# Side-chain chemistry of a minibinder against a biotin carboxyl carrier protein

The site studied here posed a problem of mixed chemistry. Nonpolar side chains from helices, strands and loops lay among numerous glutamates, so a binder had to cover oily surface while leaving the neighboring charges access to water or to polar partners. The target was the biotin carboxyl carrier protein of acetyl-CoA carboxylase from *Caldisericum exile*, possibly a single domain of it, and the binder was a 78-residue protein with two helices joined by a loop. All structures and binding effects were model predictions, and experiments might show otherwise.

Target sequence: MRNRDSISKEIKDIVDLAKENGILELNLEIGDLKLHLKFKEGEVLEENINKKPSLPANNIEQNATETKSNVFLVKSPLVGTFYRKPNPNAKPFVEVGDIVEKGQTLCIVETMKIMNEIIAERKGKITKILVEDGAMVEVETPLFEIEEIYED

Starting binder sequence: QEEEEESSLEGFDFRELKEDIRFYIRQKRFYQRALKNGPSPNFSPESLRRLREQLELMFRRLQEGFRELIEALRRAAQ

In silico complex, binder last:
């Protein structure tokens, strides 16, 4: 089965997917293969960053009183593959029971061959690791359960 | 041991580019939601900045993927 037609369909699928979602403007003339590619840029990423924070902007000085330990979830901000180690021969970034500091790397989520370090936003103790090494995660997938550590 | 198969376009991986586009779209939608909701105790302004930087890298990766496609098409046309 000779698939020159298959190639044309693959290209059309890719172009349609990208144009439909505003990623690029592409003028494709298949007869004589004249491609003009222009990526849309700046519009969605620039202005939306300046939107004010919506919620807990008031006073985030919170100590939820009377609740048991202040446990929170670290969720993936990215879709991709979850890795516990920086490379196959290294130790995991963290283990259950470890105390982590703000800014400490907890894991990597690989997206489109880009290694993205996920960091701890607050100091705490790792109480659970909720995803297996090498598993696929989606945006907002819980990765870690952490018990926040307060100091007097 | 390299892959020998002449994929339909000089070894260009259409599947990978399609997946990359879908990943970018999902990530972009999440970023837009995060901007709208703003910082929280578990998602700081620093994390928003990192997310934006990662989106920019993903976008550059897409540009490379499309450029590779165009180059493969040009070679096939010659």
């Amino acid at each position: 089965m000779r698939n020159r037609d298959s190639i044309s369909k693959e290209i059309k699928d890719i172009v349609d997917l990208a144009k439909e979602n505003g990623i690029l403007e592409l003028n494709l003339e298949i007869g004589d293969l004249k491609l003009h590619l222009k990526f849309k840029e700046g519009e969605v990423l620039e202005e939306n960053i300046n939107k004010k924070p919506s919620l807990p902007a008031n006073n985030i000085e919170q100590n939820a009183t009377e609740t048991k330990s202040n446990v929170f979830l670290v969720k993936s901000p990215l879709v991709g593959t979850f890795y516990r180690k920086p490379n196959p021969n290294a130790k995991p970034f963290v283990e259950v029971g470890d105390i982590v500091e703000k800014g400490q790397t907890l894991c990597i989520v690989e997206t489109m061959k880009i290694m993205n370090e996920i960091i701890a936003e607050r100091k705490g103790k790792i109480t659970k690791i909720l995803v297996e090494d090498g598993a696929m995660v989606e945006v907002e997938t819980p990765l870690f359960e952490i018990e926040e550590i307060y100091e007097d | 041991q390299e892959e020998e198969e002449e994929s339909s376009l000089e070894g260009f991986d259409f599947r990978e580019l399609k997946e990359d586009i879908r990943f970018y779209i999902r990530q972009k939608r999440f970023y837009q939601r995060a901007l709208k909701n703003g910082p929280s105790p578990n998602f700081s302004p620093e994390s928003l900045r990192r997310l934006r930087e990662q989106l920019e890298l993903m976008f550059r990766r897409l540009q490379e993927g499309f450029r590779e496609l165009i180059e493969a098409l040009r070679r096939a046309a010659q």

Each design was made from the best design so far and compared with it. Mutations always refer to the binder, and target residues are identified as such.

## Leu9Met/Met58Phe

Leu9, ahead of the first helix, grazed target Ile7, while Met58 in the second helix lay against target Thr111 and Met112. The predicted effect of the pair was negative, and it was dropped. No reliable binding arrangement emerged. A rigid ring may have fitted poorly where flexible methionine had been, but the two mutations could not be separated.

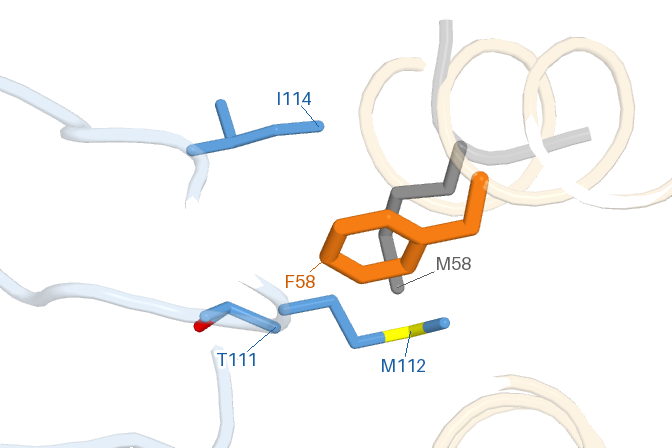
Met58Phe near target Thr111, Met112 and Ile114, with the old side chain gray, the new one orange and target residues blue. Each close-up shows one of several predicted models, with close polar atoms joined by dashes; the text follows the consensus of the predictions, so the two can differ.

## Gln1Ser

The N-terminal Gln1 had no persistent contact with the target. Serine was predicted to be harmless but offered no advantage, so the starting design was kept. The terminus remained unengaged, which probably explained its tolerance, although binder Lys28 lost contact with target Val44.

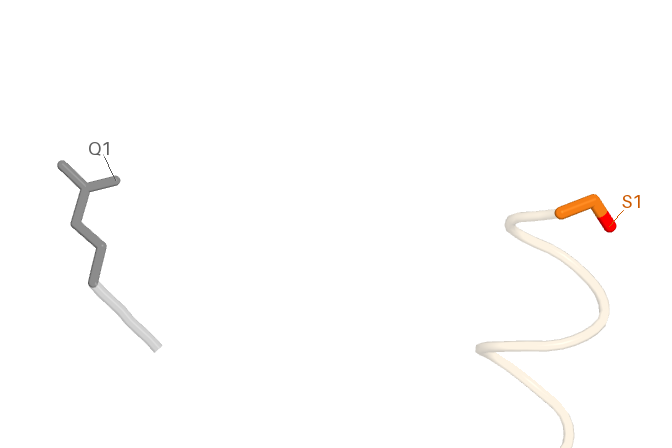
Gln1Ser, with the old binder laid onto the new pose and no target residue near enough to draw.

## Asp20Asn/Lys28Arg/Pro45Ala

In the first helix, Asp20 rested against target Met112 and Lys28 against target Val44; Pro45, in the second, had no regular partner. This design outperformed the start in silico and became the best design so far. Asn20 and Arg28 preserved the old contacts, Arg28 added a hydrogen bond to the backbone of target Asn21, and Ala45 stayed unengaged. The new bond may have helped, as may removing a charge beside methionine, but neither was tested alone.

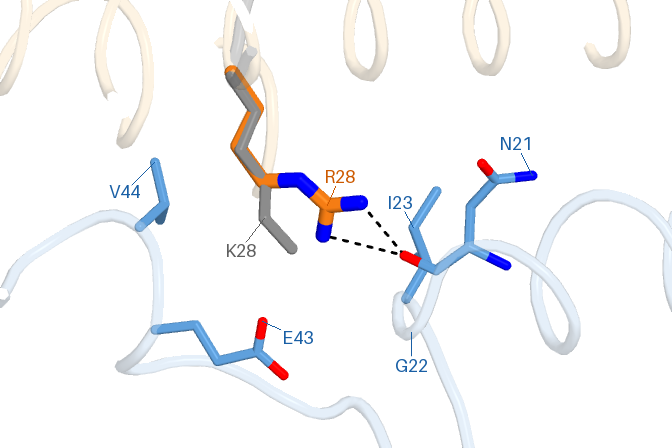
Lys28Arg beside target Asn21, Gly22, Ile23, Glu43 and Val44.

## Phe43Tyr

Phe43, in the connecting loop, only brushed target Glu121. Adding a hydroxyl was disfavored by the calculation, and phenylalanine stayed. Tyr43 lay against target Pro77, while binder Leu55 lost target Val44. A gain at the mutated position may thus have been offset elsewhere.

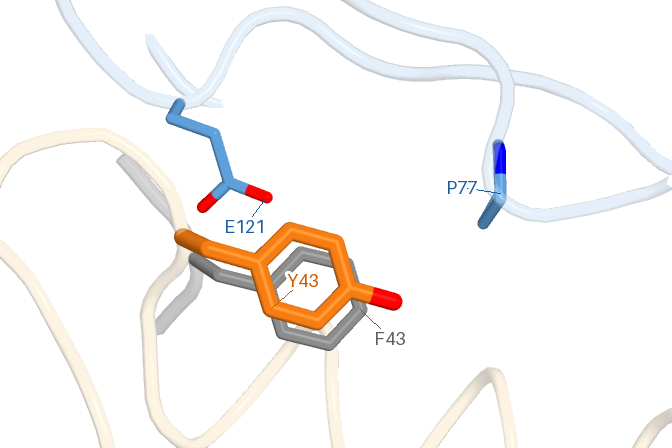
Phe43Tyr with target Pro77 and Glu121.

## Tyr24Phe/Met58Gln

Tyr24 in the first helix contacted target Ile23, and Met58 contacted target Thr111, Met112 and Ile114. Together the mutations were predicted to be helpful, and both were carried forward.

Phe24 reached target Val44 as well as Ile23, whereas Gln58 retained Thr111 and Met112. Binder Gln27 moved its backbone-directed hydrogen bond from target Pro77 to Val79, and binder Leu51 gained target Pro77, though binder Phe23 and Leu35 lost contacts. A ring without a hydroxyl plausibly suited its aliphatic neighbors, but the credit belonged to the pair.

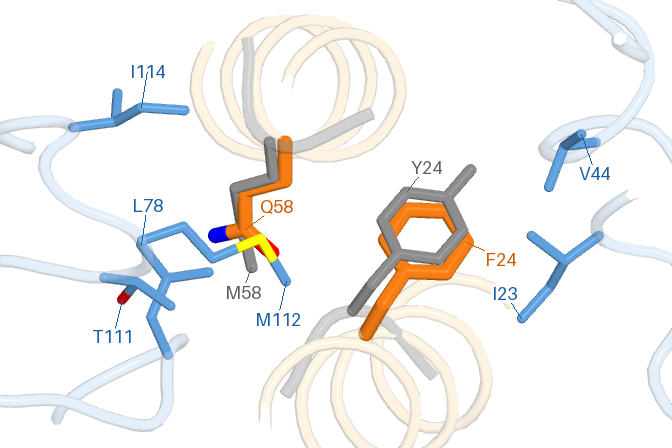
Met58Gln and Tyr24Phe among target Ile23, Val44, Leu78, Thr111, Met112 and Ile114.

## Arg50Tyr/Phe59Arg

Both positions were in the second helix. Arg50 hydrogen-bonded to the backbone of target Glu117 and touched Ile119, while Phe59 covered target Ile23, Phe39, Glu41 and Val44. The predicted effect was strongly negative, and the pair was discarded. The model could not place this binder with confidence. Putting a charge on a mostly nonpolar patch was one likely cost, and losing the Arg50 hydrogen bond another.

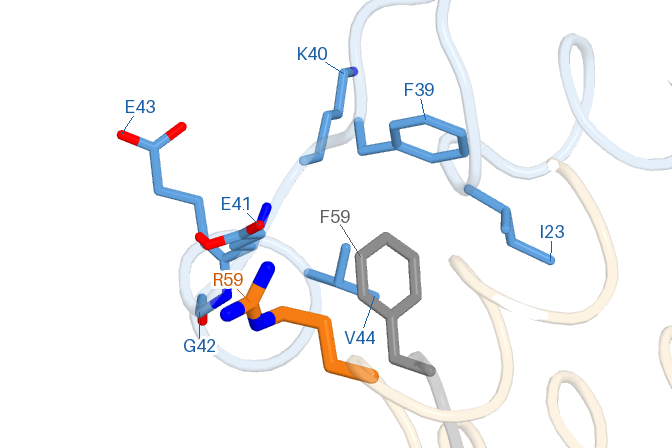
Phe59Arg, laid onto the earlier design's pose, near target Ile23, Phe39, Glu41 and Val44.

## Arg26Leu/Ser44Leu/Glu56His

Arg26 formed a salt bridge with target Glu138, Ser44 in the loop hydrogen-bonded to target Glu121, and Glu56 leaned on target Leu45. The design underperformed badly in silico and was set aside. Leu26 had no lasting partner and Leu44 merely skimmed target Lys102 and Glu121, although His56 hydrogen-bonded to target Glu41. Leucine cannot donate a side-chain hydrogen bond to a carboxylate, so the lost polar pairings probably outweighed the new one.

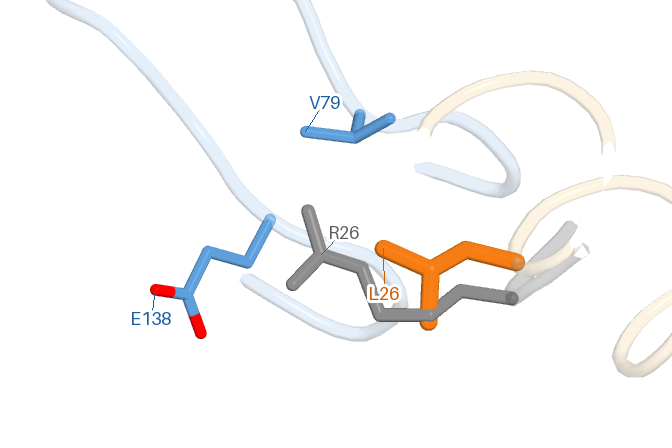
Arg26Leu with target Val79 and Glu138.

## Leu51Ile

Leu51, in the second helix, sat against target Pro77 and Leu78. Its isomer was predicted to be harmful and was not adopted. Ile51 kept only the proline contact. Isoleucine branches closer to the backbone, so shape probably mattered more here than hydrophobicity alone.

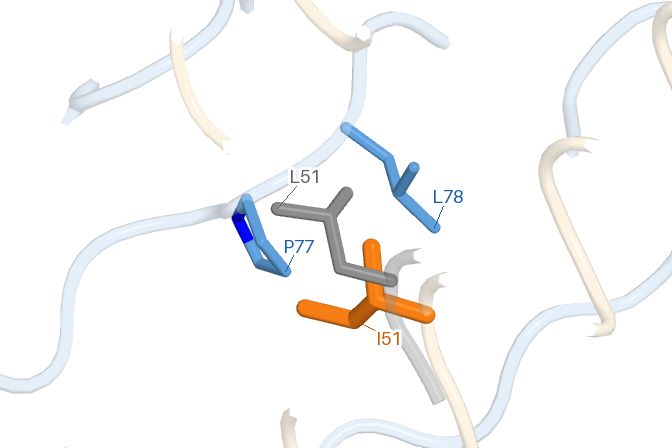
Leu51Ile against target Pro77 and Leu78.

## Phe14Asn

Phe14, early in the first helix, spanned target Ile7, Glu10, Ile11 and Ile14. The predicted effect of asparagine was neutral, and the best design so far was unchanged. Asn14 touched only target Ile14, and binder Lys18 lost its salt bridge to target Glu10. However, binder Ile21 gained target Ala18 and binder Leu69 gained target Ile11, which may have compensated. The ring appeared dispensable.

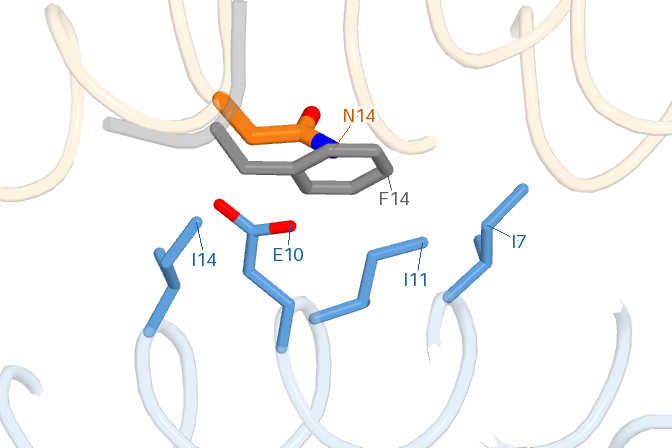
Phe14Asn facing target Ile7, Glu10, Ile11 and Ile14.

## Phe14Leu

The same phenylalanine, lying along target Ile7, Glu10, Ile11 and Ile14, was next changed to leucine. This mutation was favored by the calculation and retained. Leu14 kept all those partners except Ile7. Leucine may have fitted the target helix more comfortably than the ring while supplying nonpolar surface that asparagine lacked.

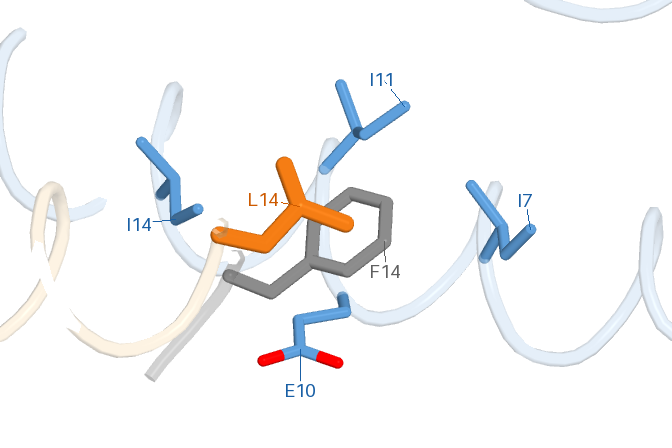
Phe14Leu facing target Ile7, Glu10, Ile11 and Ile14.

## Tyr31Met

Tyr31 in the first helix made only glancing contact with target Leu45. Methionine underperformed in silico, so tyrosine remained. Met31 lightly touched target Val44, binder Phe59 lost that same valine, and binder Arg61 gained target Ile114. These small shifts did not clearly explain the result.

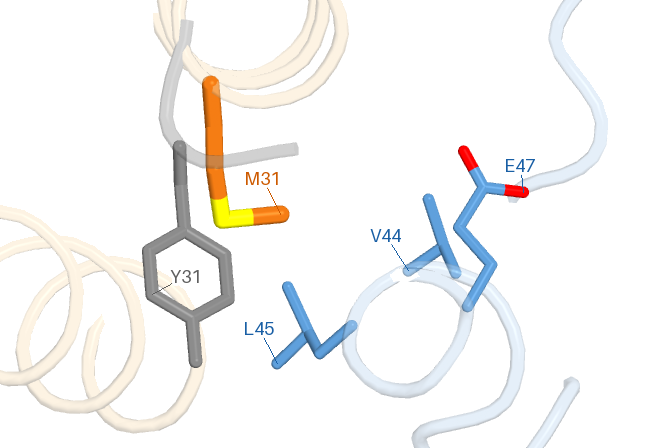
Tyr31Met near target Val44, Leu45 and Glu47.

## Phe30His/Arg61Gln

Phe30 in the first helix covered target Pro77, Val139 and Glu140. Arg61 in the second lay along target Met112 and hydrogen-bonded to its backbone. The pair was strongly disfavored by the calculation and abandoned. His30 lost target Glu140, and Gln61 touched target Ile114 instead of Met112. A more polar ring, the missing backbone bond, or both could have been responsible.

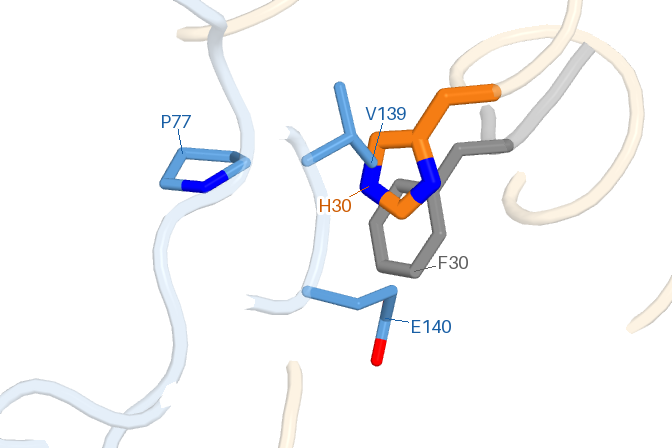
Phe30His with target Pro77, Val139 and Glu140.

## Gln27Ser

Gln27, in the first helix, contacted target Leu78 and Val79 and hydrogen-bonded to the Val79 backbone. Shortening it was predicted to be harmless, without a gain that would displace glutamine. Ser27 preserved the bond and the Leu78 contact, while binder Arg26 picked up target Val79. Hydrogen bonding seemed to matter more than length.

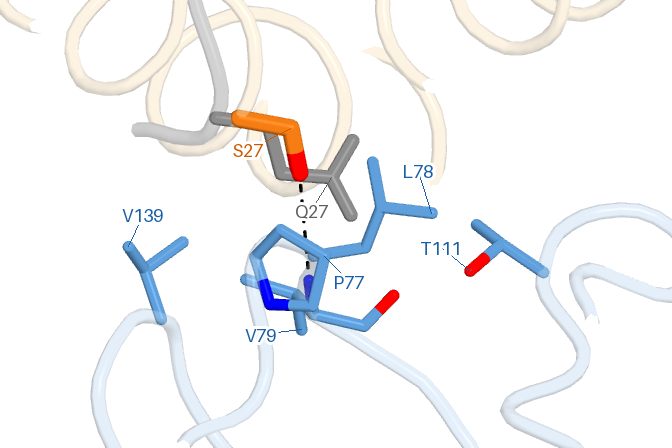
Gln27Ser among target Pro77, Leu78, Val79, Thr111 and Val139.

## Gln54Ser

Gln54, in the second helix, rested against target Asn116. The predicted effect of serine was positive, making this the best design so far. Ser54 hydrogen-bonded to that asparagine. Elsewhere, binder Arg50 gained a salt bridge with target Glu117, binder Glu46 reached target Ile119, and the backbone of binder Pro41 hydrogen-bonded to target Arg122. The shorter side chain may have let this stretch settle closer to the target.

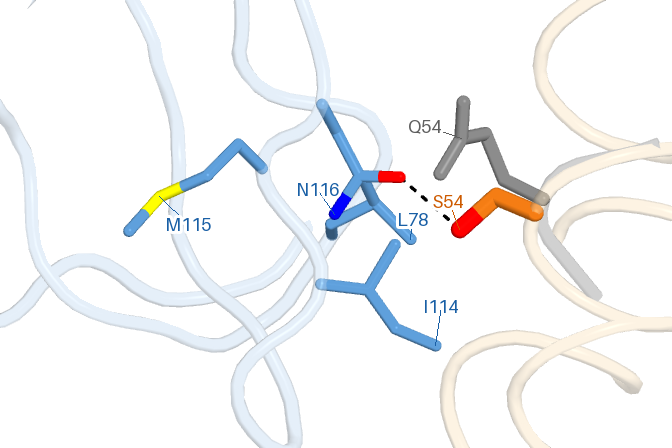
Gln54Ser beside target Leu78, Ile114, Met115 and Asn116.

## Asn37Gln/Leu48Arg

Neither Asn37 in the first helix nor Leu48 in the second had a consistent target partner. The combination was predicted to be very harmful and was rejected. No dependable complex was obtained, and the contacts offered no explanation. Leu48 may have supported the binder's own fold, but this was conjecture.

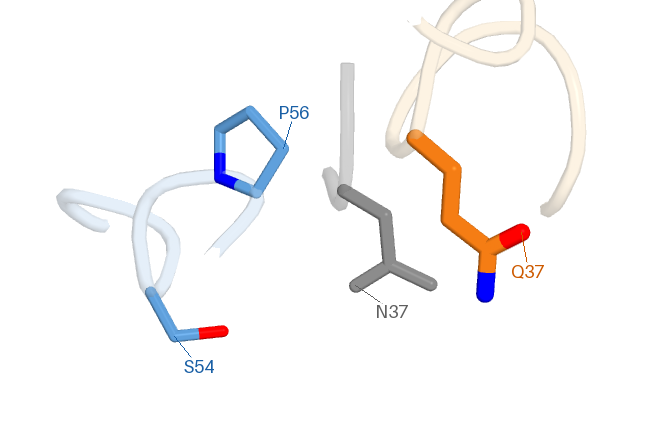
Asn37Gln, laid onto the earlier design's pose, near target Ser54 and Pro56.

## Phe59Glu

At this stage Phe59 lay against target Phe39, Glu41 and Val44. Glutamate underperformed by a wide margin in silico, and the ring was kept. Glu59 found no stable partner and the binder shifted, losing among other contacts the salt bridge from binder Arg33 to target Glu140. Repulsion from target Glu41 may have contributed. Since the design containing Arg59 had also fared poorly, loss of nonpolar packing was the simpler shared explanation.

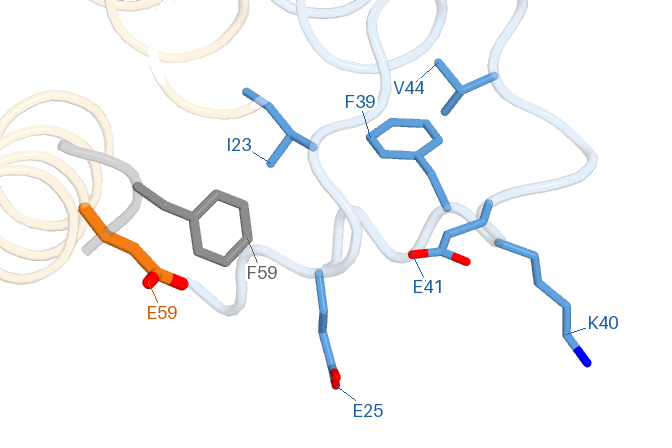
Phe59Glu near target Ile23, Glu25, Phe39, Lys40, Glu41 and Val44.

## Arg52Leu

Arg52, in the second helix, formed a salt bridge with target Glu47. The calculation heavily disfavored leucine, which was not carried forward. The binder's placement became uncertain, so new contacts could not be assigned. The charge pair had probably helped to position the helix.

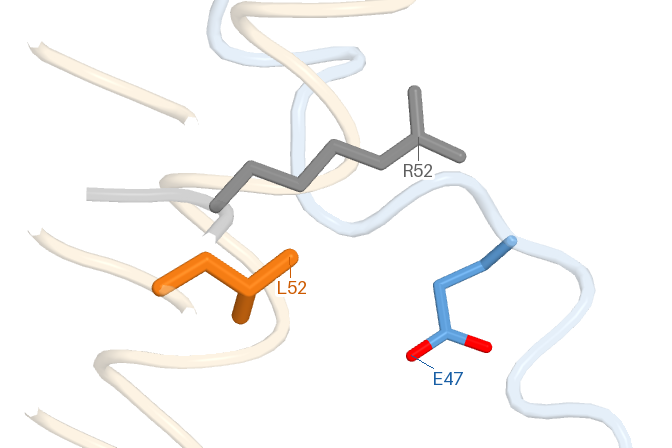
Arg52Leu with target Glu47.

## The best design and the preferences of the target

The overall best design carried Phe14Leu/Asp20Asn/Tyr24Phe/Lys28Arg/Pro45Ala/Gln54Ser/Met58Gln. It far outperformed the start in silico, and its interface was modelled with confidence.

Final binder sequence: QEEEEESSLEGFDLRELKENIRFFIRQRRFYQRALKNGPSPNFSAESLRRLRESLELQFRRLQEGFRELIEALRRAAQ

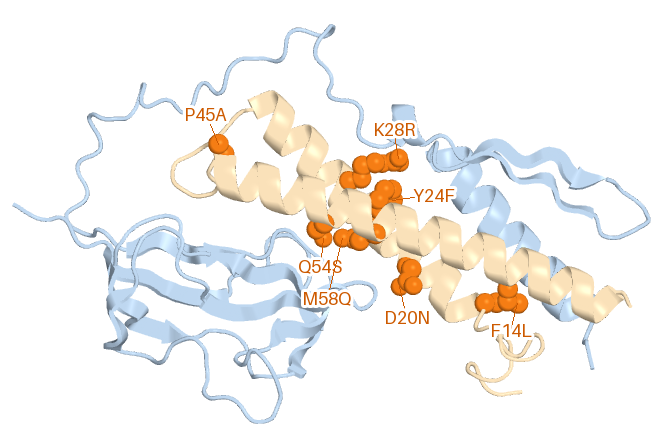
The whole final complex, with the target pale blue, the binder pale orange and side chains that differ from the start as orange spheres.

The predictions favored nonpolar side chains of suitable shape on the target's oily patches. Single mutations supported binder Leu14 against target Ile11 and Ile14, Leu51 against target Pro77 and Leu78, and Phe59 against target Phe39 and Val44. Binder Phe24, beside target Ile23 and Val44, and Phe30, beside target Pro77 and Val139, were supported only by combined changes. Binder Phe66 covered target Ile14, Ala18, Leu24 and Phe39 but was never varied.

Around these patches, the predictions favored polar partners: binder Arg52 for target Glu47, a small Ser54 for target Asn116, and glutamine or serine at position 27 for the target Val79 backbone. Less directly, they supported binder Arg26, Ser44 and Arg50 opposite target Glu138, Glu121 and Glu117, respectively, along with Arg28 and Arg61 reaching the target backbone and Asn20 and Gln58 beside target Met112.

The changes to avoid, according to the calculations, were a charge at binder position 59, leucine in place of a partner for a target glutamate, and isoleucine at position 51. Phe43 and Tyr31 were also best left unchanged, although they had only light contact with the target when tested.